Client: The target is a Knr4/Smi1-like domain-containing protein from Bacteroidota: MIIELCVVLTYLGHFKYQLNFDLTPMSSFRPSTKGIEELRNFFFQKKIELHPCNSIDITNIEEKFNIVLPQAYKDFLLTMGRDAGAFMRGSSVFYPDILNLQTWANGLLKENGFTVLPLNSFVFWMHQGYQLAFFSLKEGENPPVYFFSEGRGQRDFVKIENSLSDFFVNQLKISGF

The starting design is a 63-residue minibinder: MLFFKNIKQYKQHIQKVYNKIVNGETLTKEELEFVEDYVADPYLDEPEFQEYKAFFREYLSKQ

Co-folded model of the target and the binder:
């Protein structure tokens, strides 16, 4: 249940919100990916507290999946990878949920008679159990984003963004910021 | 957020909550929170899901 999970996260996050509200300077981490830097600056101006992953979290992901993550994704994680308030609320896109997405995505695709994900795919976003987005680990440091949604008669993955940072920036409009 | 493994399971839950409202049944705290999250969810592109948004939004306005 989302509220039960939110109660646990809210309890721990409640103390953190109370301590960091209105007092937090910009993080010393500077994203190298322009779109991610723009998101960080936008949320700072909106007084939204961002909860980043740290370098240990990045290492955990890379070792778990035996991969090297693209820089744009690492920048997202190191900027707001654990929580971003209302931004992308309801999506499975934050650490540690992202550790489950390959399994969940493969399950959904199997149920729909789909072939496996393309080689070198990394699923970074899912929503309500029937939508997923992924990028290729072989398409650069700010890779295109591909999408699948059950219930649309989709038989192939569709490129929905030319870059990962564009995906995240576009979520501002979708989330109503 | 409740975990759903596919669109069928998600739709079944939407219809369950919808039917409770139509039948005048009181929603649990969990179901009310689901309705609130549903109305706020920007990723629901299917036409059927958009129709439920209007219905749930009206329900919330009466609470």
């Amino acid at each position: 249940m989302i509220i039960e999970l939110c109660v646990v996260l809210t309890y721990l996050g409640h103390f953190k919100y109370q301590l960091n509200f209105d007092l937090t300077p910009m993080s010393s981490f500077r994203p190298s990916t322009k779109g991610i830097e723009e998101l960080r600056n936008f949320f700072f101006q909106k007084k939204i507290e961002l909860h980043p992953c740290n370098s240990i979290d990045i290492t955990n992901i890379e070792e778990k999946f035996n991969i090297v993550l693209p820089q744009a994704y690492k920048d997202f994680l190191l900027t707001m990878g654990r929580d971003a308030g209302a931004f992308m609320r309801g999506s499975s896109v934050f650490y540690p949920d992202i550790l489950n997405l390959q399994t969940w995505a493969n399950g959904l695709l199997k149920e729909n008679g789909f072939t496996v994900l393309p080689l070198n795919s990394f699923v970074f976003w899912m929503h309500q159990g029937y939508q997923l987005a992924f990028f290729s680990l072989k398409e650069g440091e700010n890779p295109p984003v591909y999408f699948f949604s059950e219930g649309r008669g989709q038989r192939d993955f569709v490129k929905i963004e030319n870059s990962l940072s564009d995906f995240f920036v576009n979520q501002l409009k979708i989330s109503g910021f | 957020m409740l975990f759903f493994k596919n669109i069928k399971q998600y739709k079944q839950h939407i219809q369950k909550v919808y039917n409770k409202i139509v039948n005048g049944e009181t929603l649990t705290k969990e179901e009310l929170e689901f309705v609130e999250d549903y109305v706020a969810d920007p990723y629901l592109d299917e036409p059927e899901f958009q129709e439920y948004k209007a219905f749930f939004r009206e329900y919330l306005s009466k609470q």

Where do they meet?

Consultant: The target site combines helix residues such as W104, E111 and I174, strand residues such as W125, H127 and Y130, and loops bearing R89, Q128, E150 and R152. Every structure and binding verdict here comes from computation rather than experiment.

Client: Taking the start as the baseline, what does L2→F/I7→V/D37→N do?

Consultant: Binder L2 has no steady partner, I7 in the first helix rests against target Y130 and E150, and D37 in the second forms a salt bridge with R89. The design ranks lower, with no reliable pose. Reduced packing or the lost charge could be responsible.

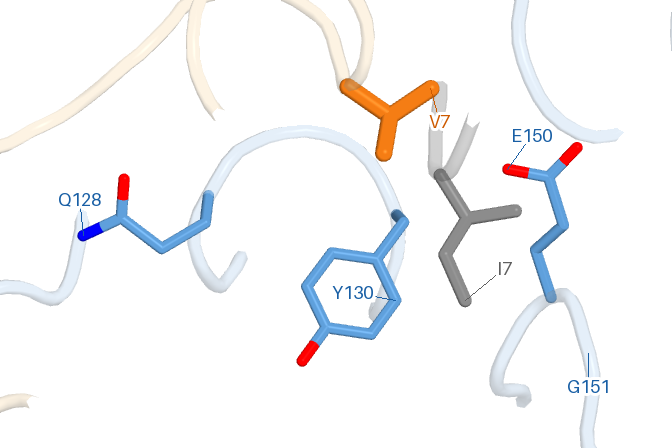
I7→V beside target Y130 and E150, with the old side chain gray, the new one orange and target residues blue. The close-ups each come from a single predicted structure, whose polar contacts are dashed; some don't hold up in repeat predictions, and the text doesn't count them.

Client: What about E46→D alone?

Consultant: This binder loop glutamate pairs with target R152. Predicted binding is weaker, and the placement becomes uncertain. Aspartate keeps the charge but is one carbon shorter, so reach probably matters.

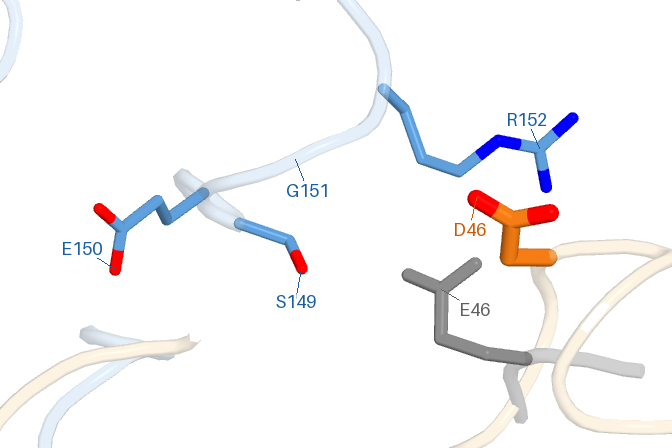
E46→D near target E150 and R152.

Client: And M1→F/E30→D/P42→G?

Consultant: Binder M1 and E30 make no lasting contact, while loop residue P42 lies against target I174. The design is far inferior by the score and lacks a dependable pose. Glycine may loosen a loop that proline stiffens, though its effect is not isolated.

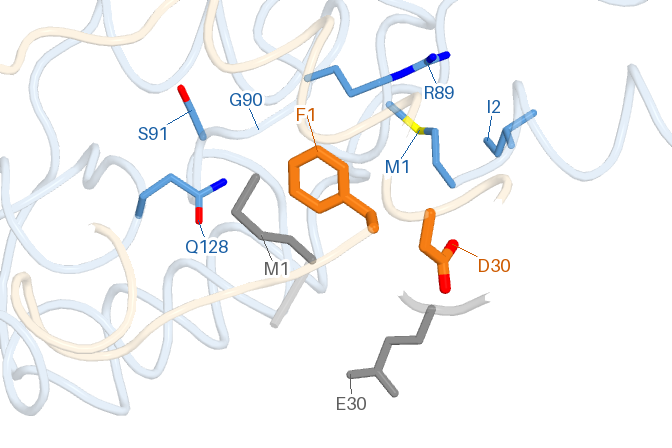
M1→F/E30→D, with target residues including R89, G90 and Q128.

Client: How does D41→N/Y43→F/E46→D fare?

Consultant: In that same loop, D41 hydrogen-bonds to target H127 and Q128, and E46 pairs with R152. Y43 nestles against W125, H127 and I174 and hydrogen-bonds to Q171. It ranks lower, without a trustworthy pose. A charge and a hydroxyl are removed, but E46→D already hurts alone, so their cost is unclear.

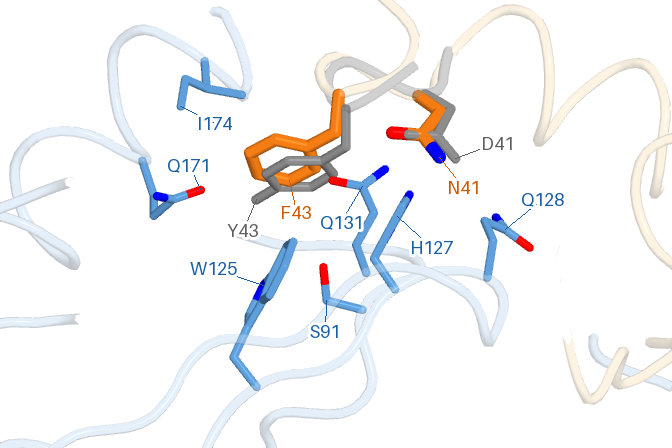
D41→N/Y43→F overlaid on the baseline pose near target W125, H127 and Q171.

Client: What happens with L2→M/Y10→M/F49→Y?

Consultant: Binder L2 lacks a steady contact. Y10 in the first helix leans on target Q128 and Y130, and F49 in the third also meets Y130. The design is inferior by the score, and its position is unresolved. Altering the rings around Y130 may spoil their fit.

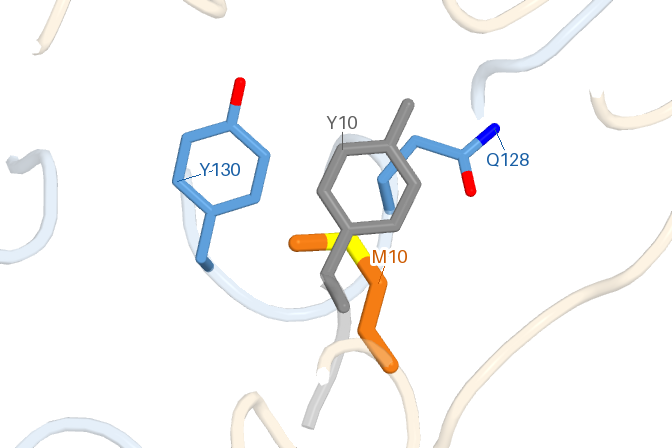
Y10→M beside target Q128 and Y130.

Client: And F3→H/Y10→F/D45→E?

Consultant: Binder F3, in the N-terminal loop, touches target W104, Y10 meets Q128 and Y130, and loop residue D45 pairs with R152. Predicted binding is stronger, making this the baseline. H3 hydrogen-bonds to target S92, F10 keeps the ring contacts, and E45 adds packing to the R152 salt bridge. The binder's N-terminal backbone gains hydrogen bonds to Q128 and G129, while others, including N6's to target E111, disappear. Glutamate's extra length may help, but the substitutions share the credit.

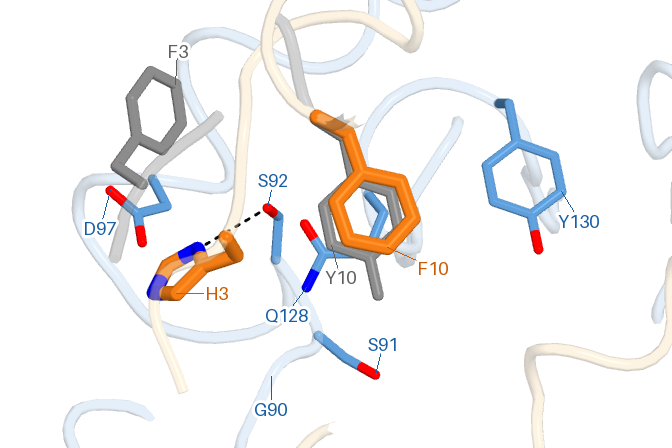
F3→H/Y10→F near target S92, Q128 and Y130, with the old binder overlaid on the new pose.

Client: What does N6→V/F10→T/Y43→V do?

Consultant: Binder N6 now only grazes target Q128 and G129, F10 covers Q128 and Y130, and Y43 fits against W125, H127 and I174. The design ranks far lower, with no credible pose. Small branched side chains probably cannot fill the space the rings leave.

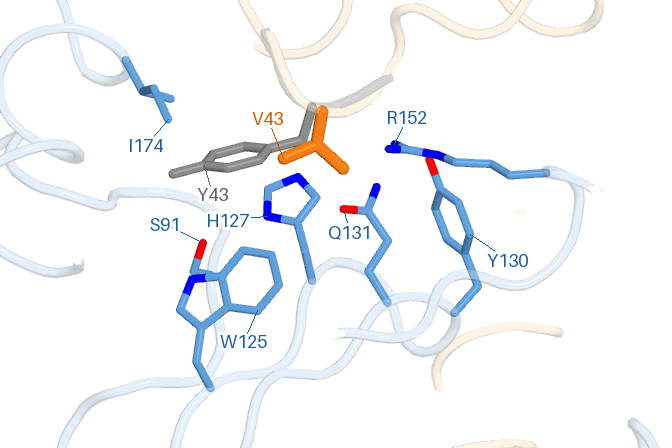
Y43→V overlaid on the baseline pose near target W125, H127 and I174.

Client: And L2→F/F10→N/L44→I?

Consultant: Binder L2's backbone hydrogen-bonds to target Q128, while F10 and loop residue L44 both press on Y130. Predicted binding is much weaker, and no clear placement emerges. Trading F10's ring for a small polar amide is a plausible cause, though not separable from the rest.

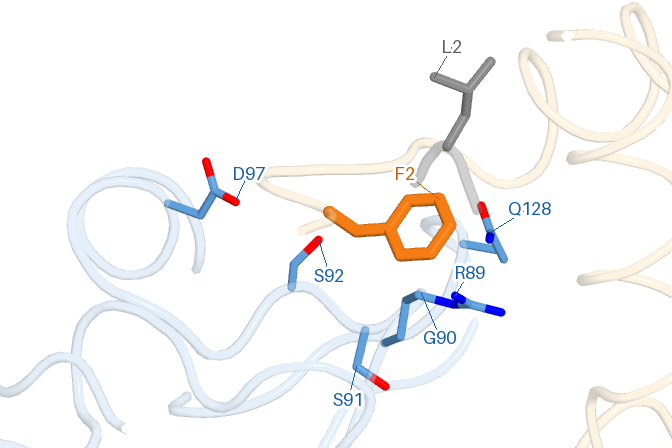
L2→F overlaid on the baseline pose near target G90, S92 and Q128.

Client: How about H3→F/F4→Y/I7→M?

Consultant: Binder H3 hydrogen-bonds to target S92, F4's backbone bonds to Q128 and G129, and I7 touches Y130. The design is superior by the score and becomes the baseline. F3 has no steady partner, Y4 rests on Q128, and M7 spans Y130, E150 and G151, with a backbone hydrogen bond to E150. Binder L2 shifts onto W104 and G129, and N6 regains E111. Flexible methionine may follow this surface better than branched isoleucine, although it is not changed alone.

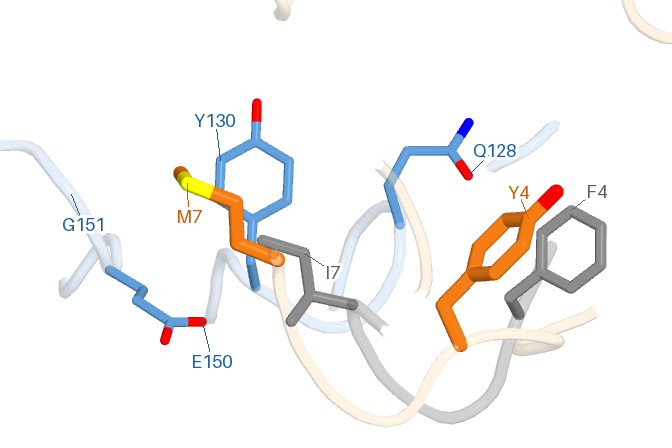
F4→Y/I7→M beside target Q128, Y130, E150 and G151.

Client: What comes of P42→L/L44→F/E45→M?

Consultant: These binder loop residues meet target I174, Y130 and R152, respectively. It ranks much lower, with the pose in doubt. Methionine cannot form the salt bridge, and the other substitutions may distort the loop.

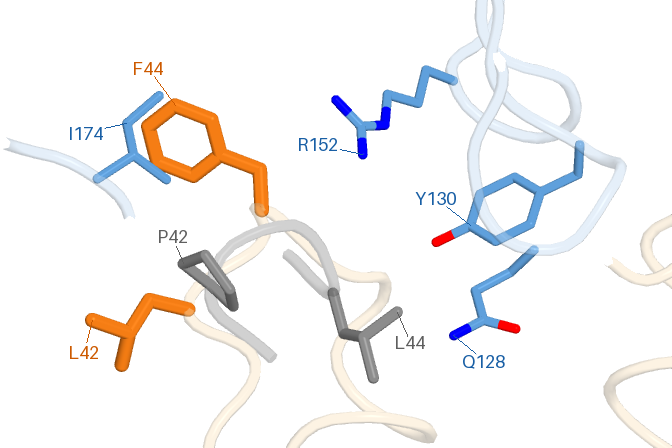
P42→L/L44→F overlaid on the baseline pose near target Y130 and I174.

Client: And K5→F alone?

Consultant: Binder K5, in the N-terminal loop, just brushes target L108 and G129. The design is far inferior by the score. F5 only skims those residues, W104 and E111, so the contacts do not explain the drop. Lysine's charge may be useful near acidic E111, its partner in the starting design.

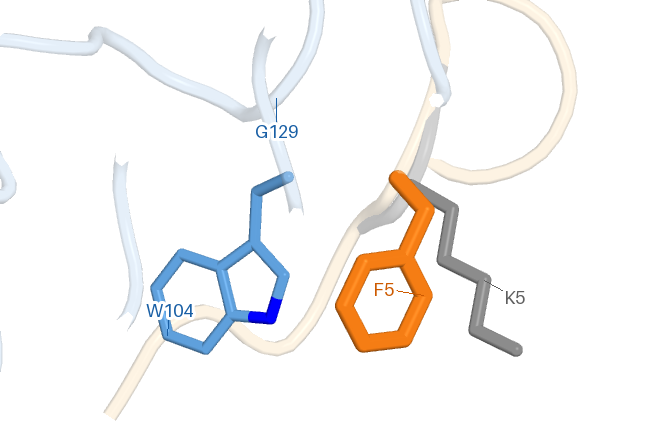
K5→F near target W104 and G129.

Client: What about F10→S?

Consultant: Binder F10 lies against target Q128 and Y130. Predicted binding is far weaker, with no reliable pose. This single substitution suggests the position needs a broad nonpolar face, consistent with the earlier designs carrying methionine, threonine or asparagine there.

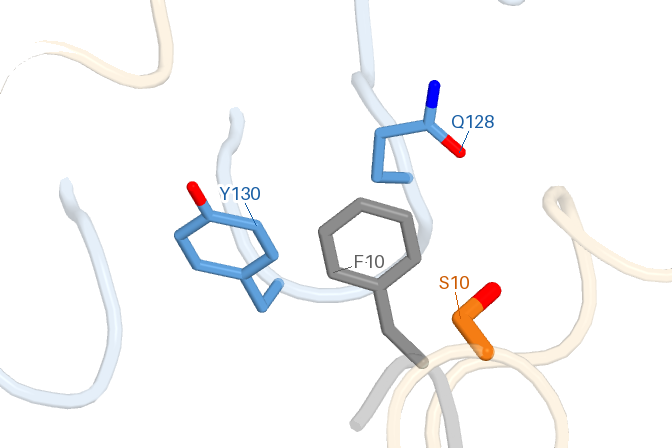
F10→S overlaid on the baseline pose beside target Q128 and Y130.

Client: And L2→V?

Consultant: Binder L2 touches target W104 and G129. The design ranks about level, so the baseline stays. V2 makes no lasting contact, which suggests that leucine's packing here contributes little.

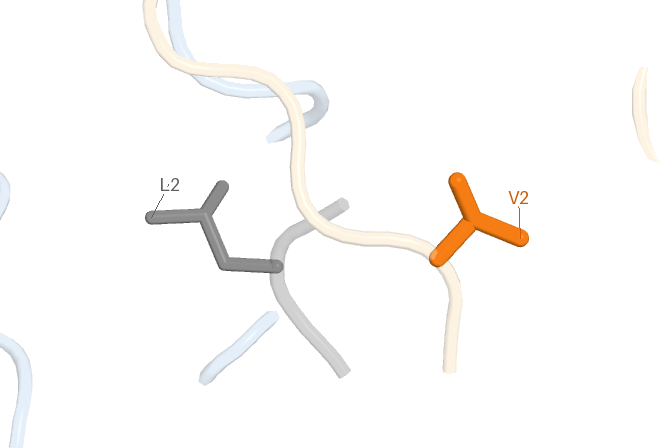
L2→V with the old binder overlaid on the new pose and no target residue close enough to draw.

Client: How does M7→K/D37→K/E45→D fare?

Consultant: Binder M7 spans target Y130, E150 and G151, while D37 and E45 pair with R89 and R152. It ranks far lower. K7 keeps Y130 and E150 but loses G151, and D45 retains only the salt bridge. K37 still touches R89, but like charges now meet, a likely penalty. Binder E46 also loses its packing against Y130.

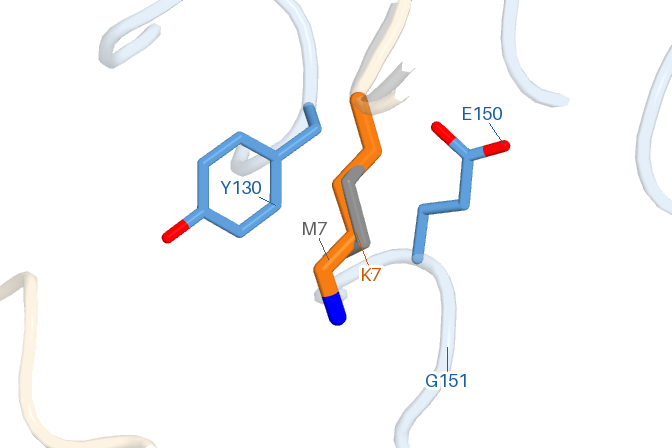
M7→K beside target Y130, E150 and G151.

Client: What does F3→H do by itself?

Consultant: Binder F3 has no steady partner in the baseline. The design ranks higher and becomes the new baseline. H3 settles against target W104, and binder M1 reaches G90, while L2 leaves W104 and G129. A smaller, more polar ring may suit this edge of the site. That also suggests the earlier gain with H3→F/F4→Y/I7→M comes from position 4 or 7.

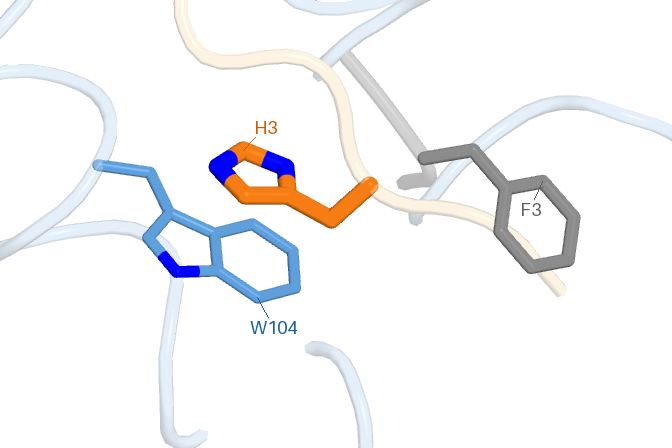
F3→H beside target W104.

Client: And H3→F/M7→K/E46→D?

Consultant: Binder H3 touches target W104, and M7 covers Y130, E150 and G151. E46 rests on Y130, hydrogen-bonds to it and pairs with R152. Predicted binding is much weaker. F3 keeps W104, but K7 loses G151, D46 has no steady partner, and binder L44 leaves Y130. Aspartate again seems too short, though the other substitutions may contribute.

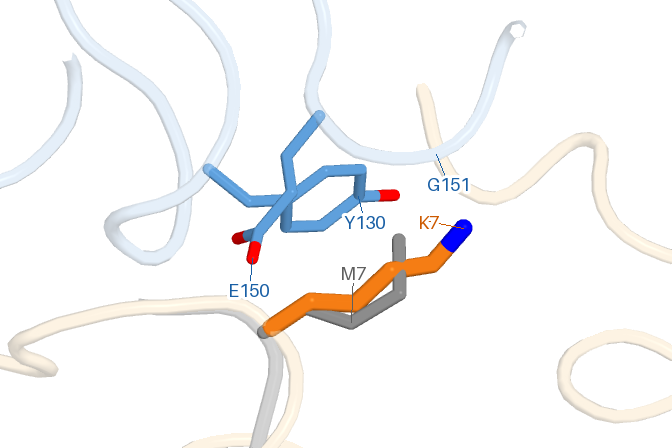
M7→K near target Y130, E150 and G151.

Client: What about E46→L?

Consultant: Binder E46 links target Y130 and R152 through its carboxylate. The design is far inferior by the score. L46 lies against Y130 and G151 but can supply neither the hydrogen bond nor the salt bridge. Binder N6 and M7 lose their hydrogen bonds, and H3 moves from W104 to G90 and D97. Together with the aspartate results, this suggests both charge and length matter.

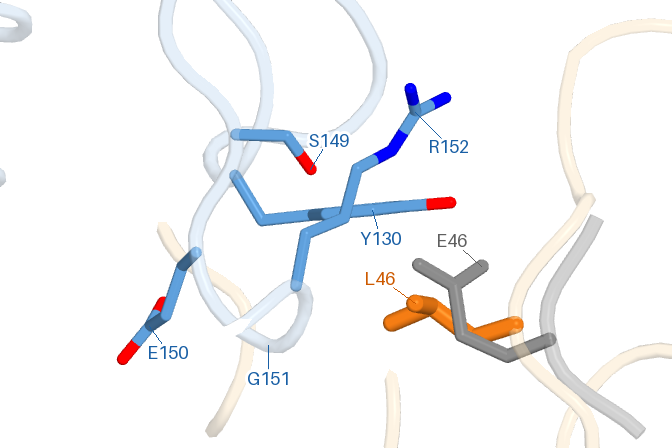
E46→L beside target Y130, G151 and R152.

Client: Which design is best overall, then?

Consultant: The one carrying F3→H/F4→Y/I7→M/Y10→F/D45→E, which ranks far higher than the start and has a confidently predicted interface. Its sequence is: MLHYKNMKQFKQHIQKVYNKIVNGETLTKEELEFVEDYVADPYLEEPEFQEYKAFFREYLSKQ

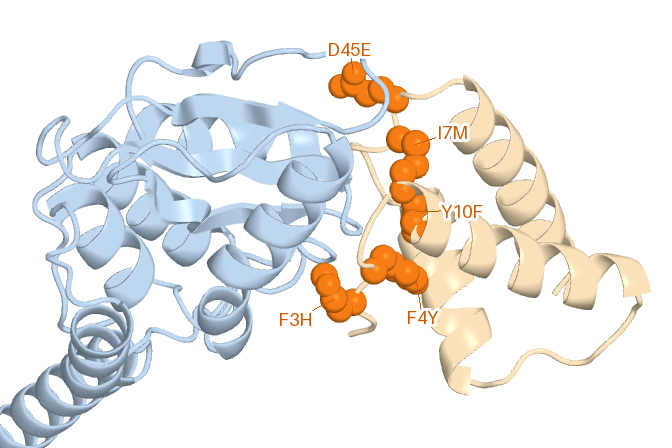
The final complex, with the target pale blue, the binder pale orange and side chains that differ from the start as orange spheres.

Client: What does this target want from a binder?

Consultant: The predictions favor nonpolar side chains around target Y130, supplied by binder M7, F10, L44 and F49, with an aromatic ring at 10. They favor glutamate at 46, reaching both Y130 and R152, and histidine over phenylalanine at 3, beside W104.

The best design also sets binder Y43 against target W125, H127 and I174, P42 against I174, D41 against H127 and Q128, and Y4 against Q128, with an acid at 45 facing R152. Those positions change only in combination, so their individual importance is less certain.

The predictions argue against shrinking F10, shortening or neutralizing E46, and putting phenylalanine in place of K5. More tentatively, they disfavor replacing P42 or Y43, and lysine at 7 or 37. Position 2 appears to tolerate valine.